# An antibody Fv against a DUF1425 protein

The target is a DUF1425 domain-containing protein from Opitutae, possibly just one domain of it. The site is a charged loop together with neighbouring strand and loop residues.

Target sequence: MKPNLWLILLASAALAGCATPFRAPEDVSHIKLDTADSRLVRVEKVWLEGKQGHLAVRGYVLKRLNNDDTSGTHLDVTLFDADGRVLRSTVEHFEPRRIPPRFRRPHSASYRVMLDPLPVGTVRIEVRAHEGHHF

Starting Fv: VH: QVQLVQSGAEVKKPGASVKVSCKASGYTDEFQAIHWVRQAPGQGLEWMGYIVPSNGYTKYNEKFKGKATMTSDTSASTAYMELSSLRSDDTAVYYCARASPSSGGYFAYWGQGTTVTVSS VL: DIVMTQSPSTLSASVGDRVTITCKASQSINNELAWYQQKPGKAPKLLISDASSLQSGVPSRFSGSGSGTEFTLTISSLQPDDFATYFCQQGYGTPRTFGQGTKLEIK

Structure prediction before any mutation:
Amino acid sequence: MKPNLWLILLASAALAGCATPFRAPEDVSHIKLDTADSRLVRVEKVWLEGKQGHLAVRGYVLKRLNNDDTSGTHLDVTLFDADGRVLRSTVEHFEPRRIPPRFRRPHSASYRVMLDPLPVGTVRIEVRAHEGHHF
Amino acid sequence: QVQLVQSGAEVKKPGASVKVSCKASGYTDEFQAIHWVRQAPGQGLEWMGYIVPSNGYTKYNEKFKGKATMTSDTSASTAYMELSSLRSDDTAVYYCARASPSSGGYFAYWGQGTTVTVSS
Amino acid sequence: DIVMTQSPSTLSASVGDRVTITCKASQSINNELAWYQQKPGKAPKLLISDASSLQSGVPSRFSGSGSGTEFTLTISSLQPDDFATYFCQQGYGTPRTFGQGTKLEIK
Repeated sequence: MKPNLWLILLASAALAGCATPFRAPEDVSHIKLDTADSRLVRVEKVWLEGKQGHLAVRGYVLKRLNNDDTSGTHLDVTLFDADGRVLRSTVEHFEPRRIPPRFRRPHSASYRVMLDPLPVGTVRIEVRAHEGHHF
Repeated sequence: QVQLVQSGAEVKKPGASVKVSCKASGYTDEFQAIHWVRQAPGQGLEWMGYIVPSNGYTKYNEKFKGKATMTSDTSASTAYMELSSLRSDDTAVYYCARASPSSGGYFAYWGQGTTVTVSS
Repeated sequence: DIVMTQSPSTLSASVGDRVTITCKASQSINNELAWYQQKPGKAPKLLISDASSLQSGVPSRFSGSGSGTEFTLTISSLQPDDFATYFCQQGYGTPRTFGQGTKLEIK
């Protein structure tokens, strides 16, 4: 299921000032959103959310196996330009960090990553689940 | 390695249009842009814009908006550039180009060029 | 648009010479500059990225330096194979822009 693009357009259309950053609908509608799973976690959905001058990438994640502990899993959020250059890379977390078994609710976790300011030239955002140590 | 193979030379009259193709082969990253660069006879290089094949996003140099239209066919690994309302000063060699992972966003891969000649 | 100005437009030199080609940007582009070599009838070939990073397969006699607004390409000992036109290109701004070129003629 694709993100609701009309919500993105509405949020961008709420711009009130002449000093507003590059948050026009066409600036974000071209951004390709990719996901990559880890062994423990599936990145199920991803979408862009824009409201009142703030842009975020959001989504949810699912536990791949009921018996695994997800507390050591994180999300690498990487922004790329049209030539594959990395414009920004951050380590992010989903909540709850320990994803419940599928027979419990909630059986998923969510994330929201603020993108402001969006680097000029961003055309792709990857949300990659990763088990491993980062410094 | 990535190889970019372009369509053959074209001779056109003023007012016509032409569509140049650029087929990528070898390992390619569909998330990376294919750029178009023109070179008029005896002149320097001009960046025209790019297309990102995975989603069809285009970015044009303002100088070429309305003149050039860039499209792609991901199933054929081919990018296209159409030039409309040709004039004699559109006579040039047109290159497609792409970055490599190690080139830092600069054009490591080039097509062989397509000569477009516009004459009456 | 960021204007890239190369000098000289034409350079005549002998095999074995050290040659230097300069490129000036109309504003700071940090280190985001590439150098290309183009021989007649051929596509450009990337020599140097990010002002000084030599591309794989490019002879070590080629080097690049500079940052901000002034950049140089140096060939330490000119070879017959180096007859070509050289272009700089900035990758900092949109549109990407090239210098007008320097034609290197070998005696």

Numbering runs sequentially along each chain and follows no antibody scheme. Every structure and binding outcome here is computed, and none is measured.

The loop runs from target Asp81 to Arg85. In the starting model, target Ala82 makes a main-chain hydrogen bond with heavy Ala33 and rests against heavy Tyr50. Target Asp83 is held by heavy His35 and light Arg96, and target Arg85 by light Glu32 and the backbone of light Gly91. Alongside, heavy Phe31 lies on target strand residues Lys32, Asp34 and Arg124.

## Heavy CDR3 and CDR1

Round 1 is heavy S100D, and with it introduced, predicted affinity holds steady. Neither serine nor aspartate keeps a contact with the target from this CDR3 position. Neighbouring heavy Pro101 comes against target Gly84, to no evident benefit. The starting Fv remains the parent, the design on which the next edit is made.

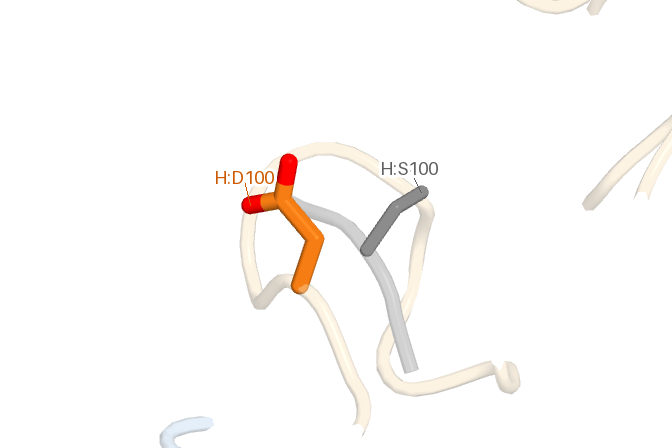
Heavy S100D, with the old side chain gray and the new one orange; target residues, blue in other close-ups, are too distant to appear. These views use one predicted model apiece and draw its polar contacts as dashes; the text goes by what most predictions agree on, which may be fewer bonds.

Round 2, heavy Q32R in CDR1, gives a gain in predicted affinity. Glutamine simply rests against target Asp83. Arginine keeps that contact and adds a hydrogen bond to the Asp83 backbone, so its reach probably matters, perhaps helped by a positive charge near an acidic residue. This variant becomes the parent.

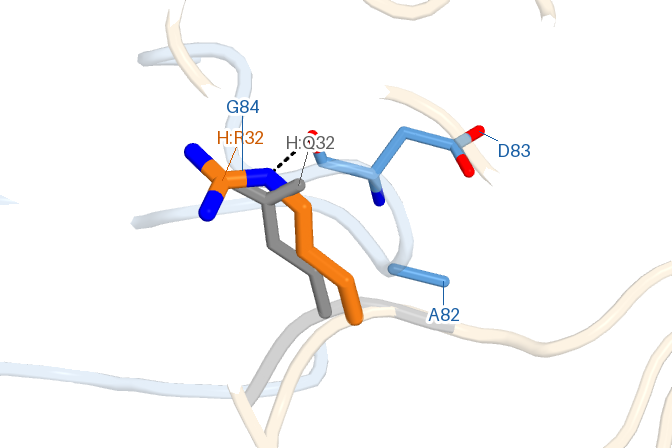
Heavy Q32R beside target Ala82, Asp83 and Gly84.

In round 3, heavy F31D, taken on its own, appears to favor binding in the model. Phenylalanine lies against target Lys32 and Arg124 without answering their charges. Aspartate stays in contact and forms salt bridges with them, which seems to outweigh having target Asp34 close by. The edit is carried forward.

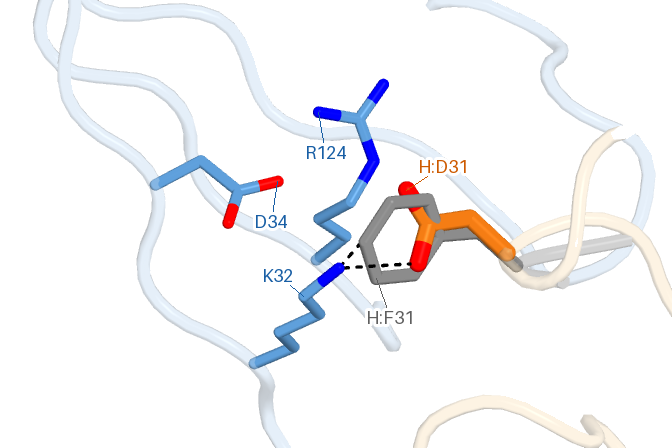
Heavy F31D with target Lys32, Asp34 and Arg124.

Round 4 brings heavy A99K, and the modelled complex weakens greatly. The parent's alanine, at the base of CDR3, sets its methyl group against target Asp83. The lysine variant cannot be placed reliably, so its contacts are unknown. Lysine might look a natural partner for aspartate, but there is probably too little room for it. Heavy Ala99 stays.

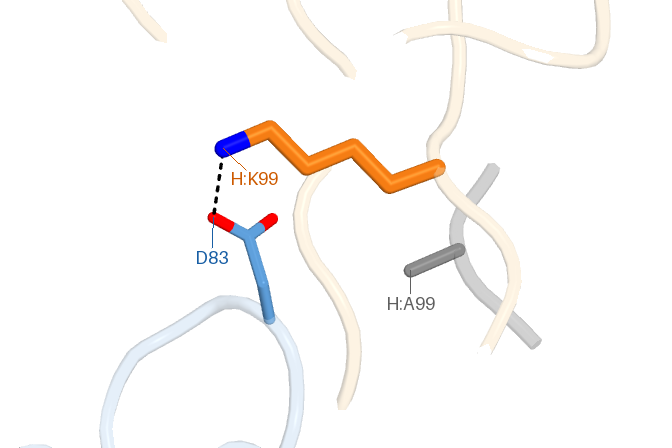
Heavy A99K next to target Asp83.

## The two CDR3 loops around target Arg85

With light P95D included in round 5, the binder is expected to outbind the parent. Neither proline nor aspartate holds a target contact here, and the differences lie elsewhere. The backbone of light Gly93 gains a hydrogen bond to target Arg85, light Arg96 gains a salt bridge to target Asp81, and heavy Ala99 comes away from target Asp83. Replacing the rigid proline may let light CDR3 settle differently, though the added charge could also contribute. This is the new parent.

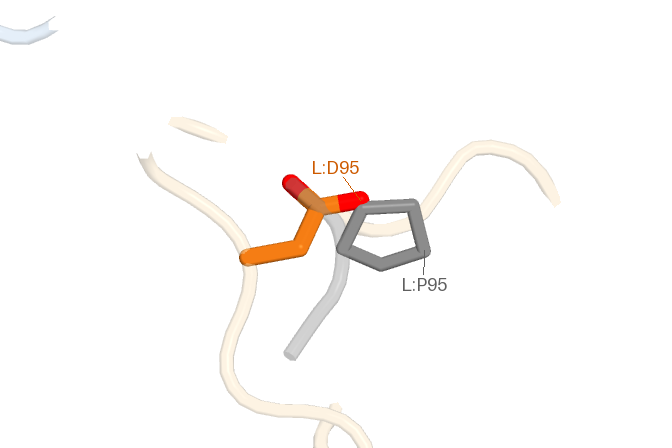
Light P95D, with the old binder laid onto the new pose and no target residue near enough to draw.

Round 6 introduces heavy Y106A, and computed affinity stays about level. The tyrosine only grazes target Arg85 and alanine has no lasting contact, so the ring seems dispensable for binding. Heavy Ala99 returns to target Asp83, while the bridge from light Arg96 to target Asp81 goes, suggesting that this bridge is not essential. The parent is unchanged.

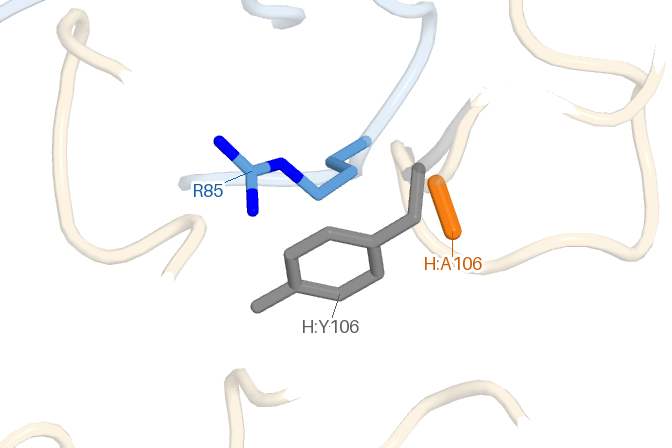
Heavy Y106A near target Arg85.

Round 7, light G91W, shows a loss in predicted affinity. Glycine hydrogen-bonds to target Arg85 through its backbone, whereas tryptophan lays its side chain against target Asp83 and Arg85. The bond from light Gly93 to Arg85 also disappears, although heavy Ala99 regains Asp83. The ring apparently displaces polar contacts worth more than its packing, and the parent keeps glycine.

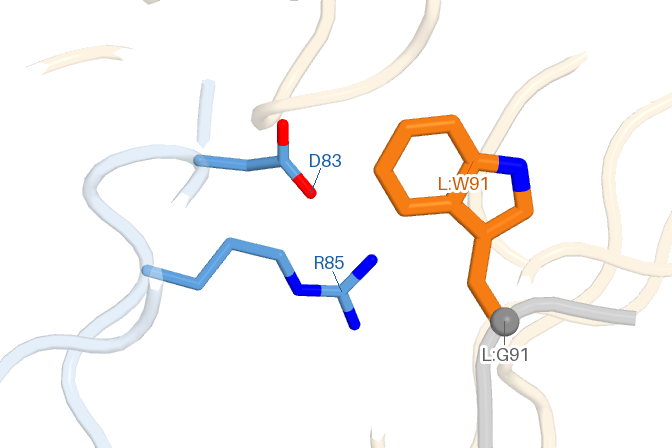
Light G91W with target Asp83 and Arg85.

## Heavy CDR1 between the strands and the loop

In round 8, heavy D31Y by itself is predicted to disfavor binding. Tyrosine still leans on target Arg124, but the aspartate's salt bridges to target Lys32 and Arg124 are gone. Phenylalanine and tyrosine have now both fallen short of aspartate, which argues that this patch rewards negative charge over aromatic surface. Heavy Asp31 is retained.

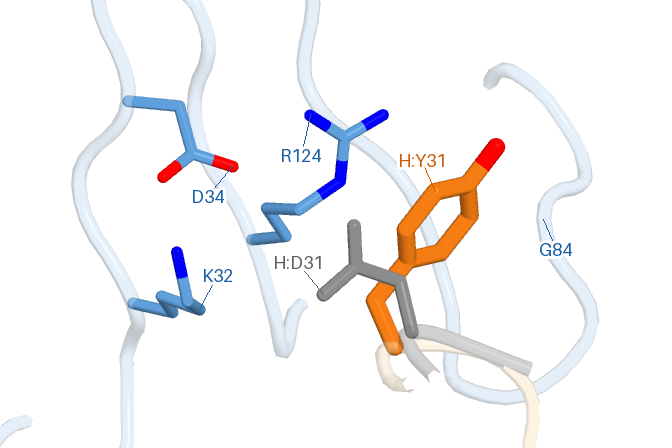
Heavy D31Y among target Lys32, Asp34, Gly84 and Arg124.

Owing to heavy R32N in round 9, the modelled complex weakens sharply. Arginine both touches target Asp83 and bonds to its backbone; with asparagine, no trustworthy arrangement emerges to compare. A short, neutral amide plausibly cannot span the gap that even glutamine crossed to touch Asp83. The edit is dropped.

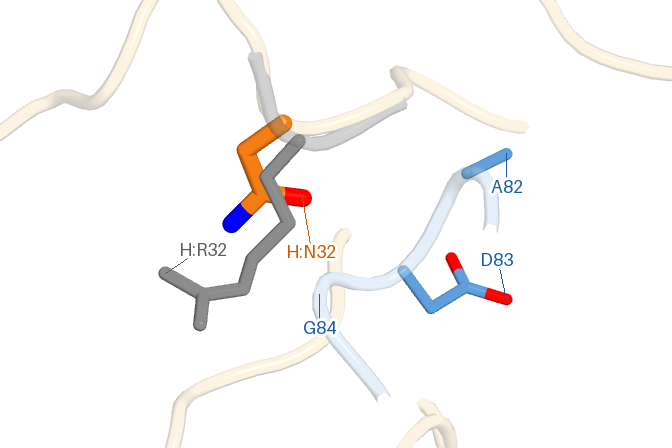
Heavy R32N laid onto the earlier design's pose, with target Ala82, Asp83 and Gly84.

## The heavy chain along the target loop

Round 10 is heavy G105E, and a binder carrying it is expected to fall far below the parent. The glycine just brushes target Asp83 and Arg85. The variant's placement is too uncertain to read contacts from, but glutamate would bring bulk and negative charge toward target Asp81 and Asp83, and could also restrict the CDR3 backbone. Glycine stays.

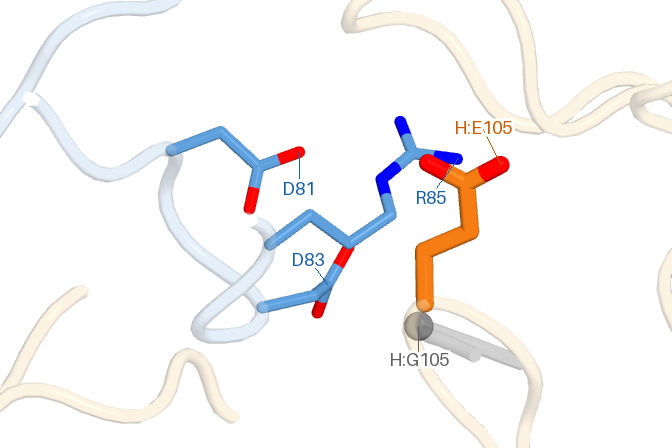
Heavy G105E laid onto the earlier design's pose, with target Asp81, Asp83 and Arg85.

With heavy Y50W introduced in round 11, predicted affinity is essentially unchanged. Either ring in this CDR2 position sits against target Ala82. A methyl group offers little to bury, so presumably tyrosine already covers what is available. The parent keeps it.

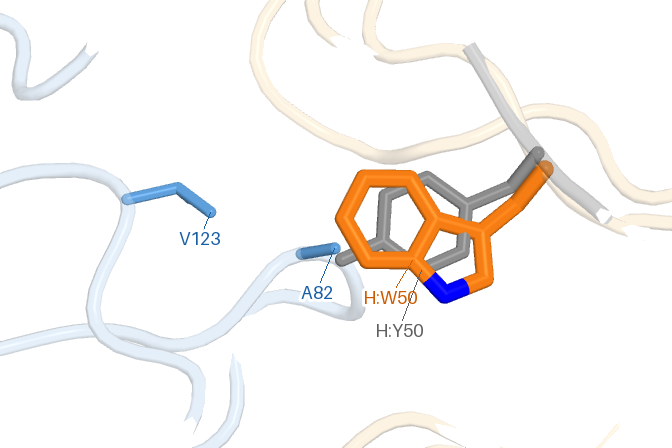
Heavy Y50W with target Ala82 and Val123.

Round 12, heavy G104Y, registers a loss in computed affinity. Where glycine scarcely reaches target Arg85, tyrosine lies against Gly84 and Arg85. Target Asp83 also picks up contact with heavy Ala99 and a hydrogen bond from the heavy Gly105 backbone. However, light Gly91 and Gly93 lose their backbone bonds to target Arg85, and light Arg96 loses target Asp81. As in round 7, added packing seems a poor exchange for the light chain's polar contacts, and the edit is not kept.

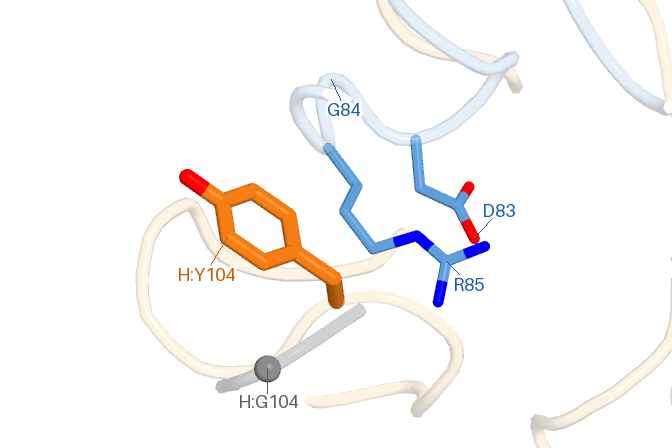
Heavy G104Y with target Asp83, Gly84 and Arg85, the old binder laid onto the new pose.

In round 13, heavy R32H alone appears to disfavor binding in the model. Histidine touches target Asp83 and Gly84 but lacks arginine's hydrogen bond to the Asp83 backbone. Like glutamine and asparagine, it is shorter than arginine, and it is mostly uncharged, so the series cannot separate reach from charge. Heavy Arg32 remains.

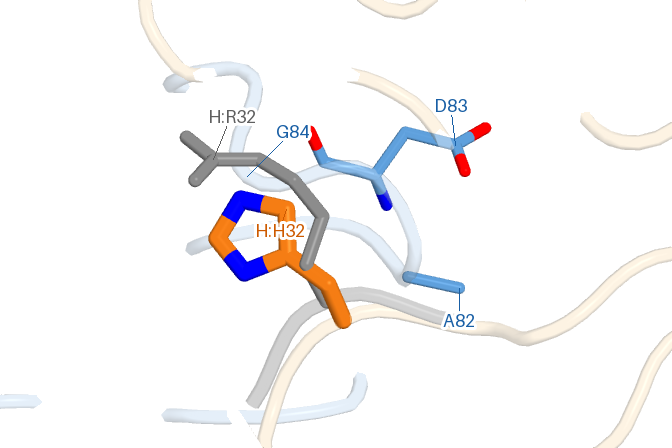
Heavy R32H beside target Ala82, Asp83 and Gly84.

Round 14 brings heavy G104D, and the predicted complex weakens severely. Glycine's glancing contact with target Arg85 becomes a hydrogen bond from the aspartate's backbone, with no salt bridge, while light Gly93 loses its own bond to Arg85. That exchange does not explain so large a drop. Since tyrosine also does worse here, the loop may depend on glycine's small size or backbone freedom. The parent stands.

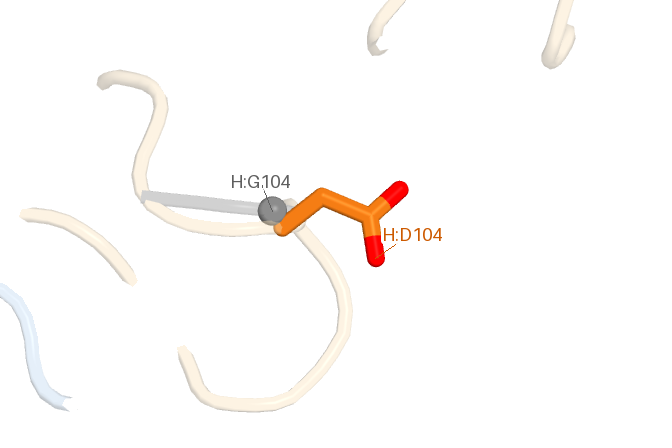
Heavy G104D, with no target residue close enough to draw.

## The whole interface

The best design of the series is the round 5 variant, heavy F31D + heavy Q32R + light P95D. It is predicted to bind far better than the start, with moderate confidence in the modelled interface.

Final Fv: VH: QVQLVQSGAEVKKPGASVKVSCKASGYTDEDRAIHWVRQAPGQGLEWMGYIVPSNGYTKYNEKFKGKATMTSDTSASTAYMELSSLRSDDTAVYYCARASPSSGGYFAYWGQGTTVTVSS VL: DIVMTQSPSTLSASVGDRVTITCKASQSINNELAWYQQKPGKAPKLLISDASSLQSGVPSRFSGSGSGTEFTLTISSLQPDDFATYFCQQGYGTDRTFGQGTKLEIK

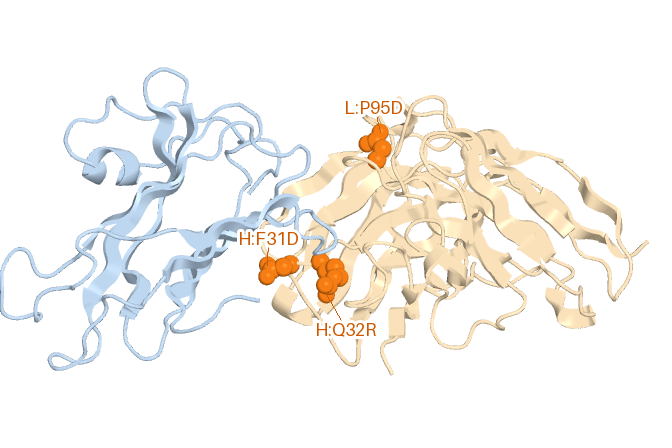
The final complex, with the target pale blue, the binder pale orange and side chains that differ from the start as orange spheres.

The predictions favor a binder that meets the target loop with hydrogen bonds and complementary charge. Target Asp83 is held by heavy Arg32, heavy His35 and light Arg96, and target Arg85 by light Glu32 and the backbones of light Gly91 and Gly93. Heavy Ala33, Tyr50 and Val52 surround target Ala82, while heavy Asn55 and Tyr57 reach target His30. Many of these binder positions are never varied, so their importance is inferred from contacts alone.

Among those varied, the predictions favor aspartate at heavy 31, facing target Lys32 and Arg124, and a long, positive hydrogen-bond donor at heavy 32. Aspartate is preferred to proline at light 95, apparently indirectly. Heavy 50 accepts tyrosine or tryptophan, and heavy 106 can lose its ring. The predictions argue against aromatics at heavy 31, shorter side chains at heavy 32, and added bulk or charge at heavy Ala99, Gly104 and Gly105 or light Gly91. Close to this loop, those small residues appear best left small, even when an opposite charge on the target lies nearby.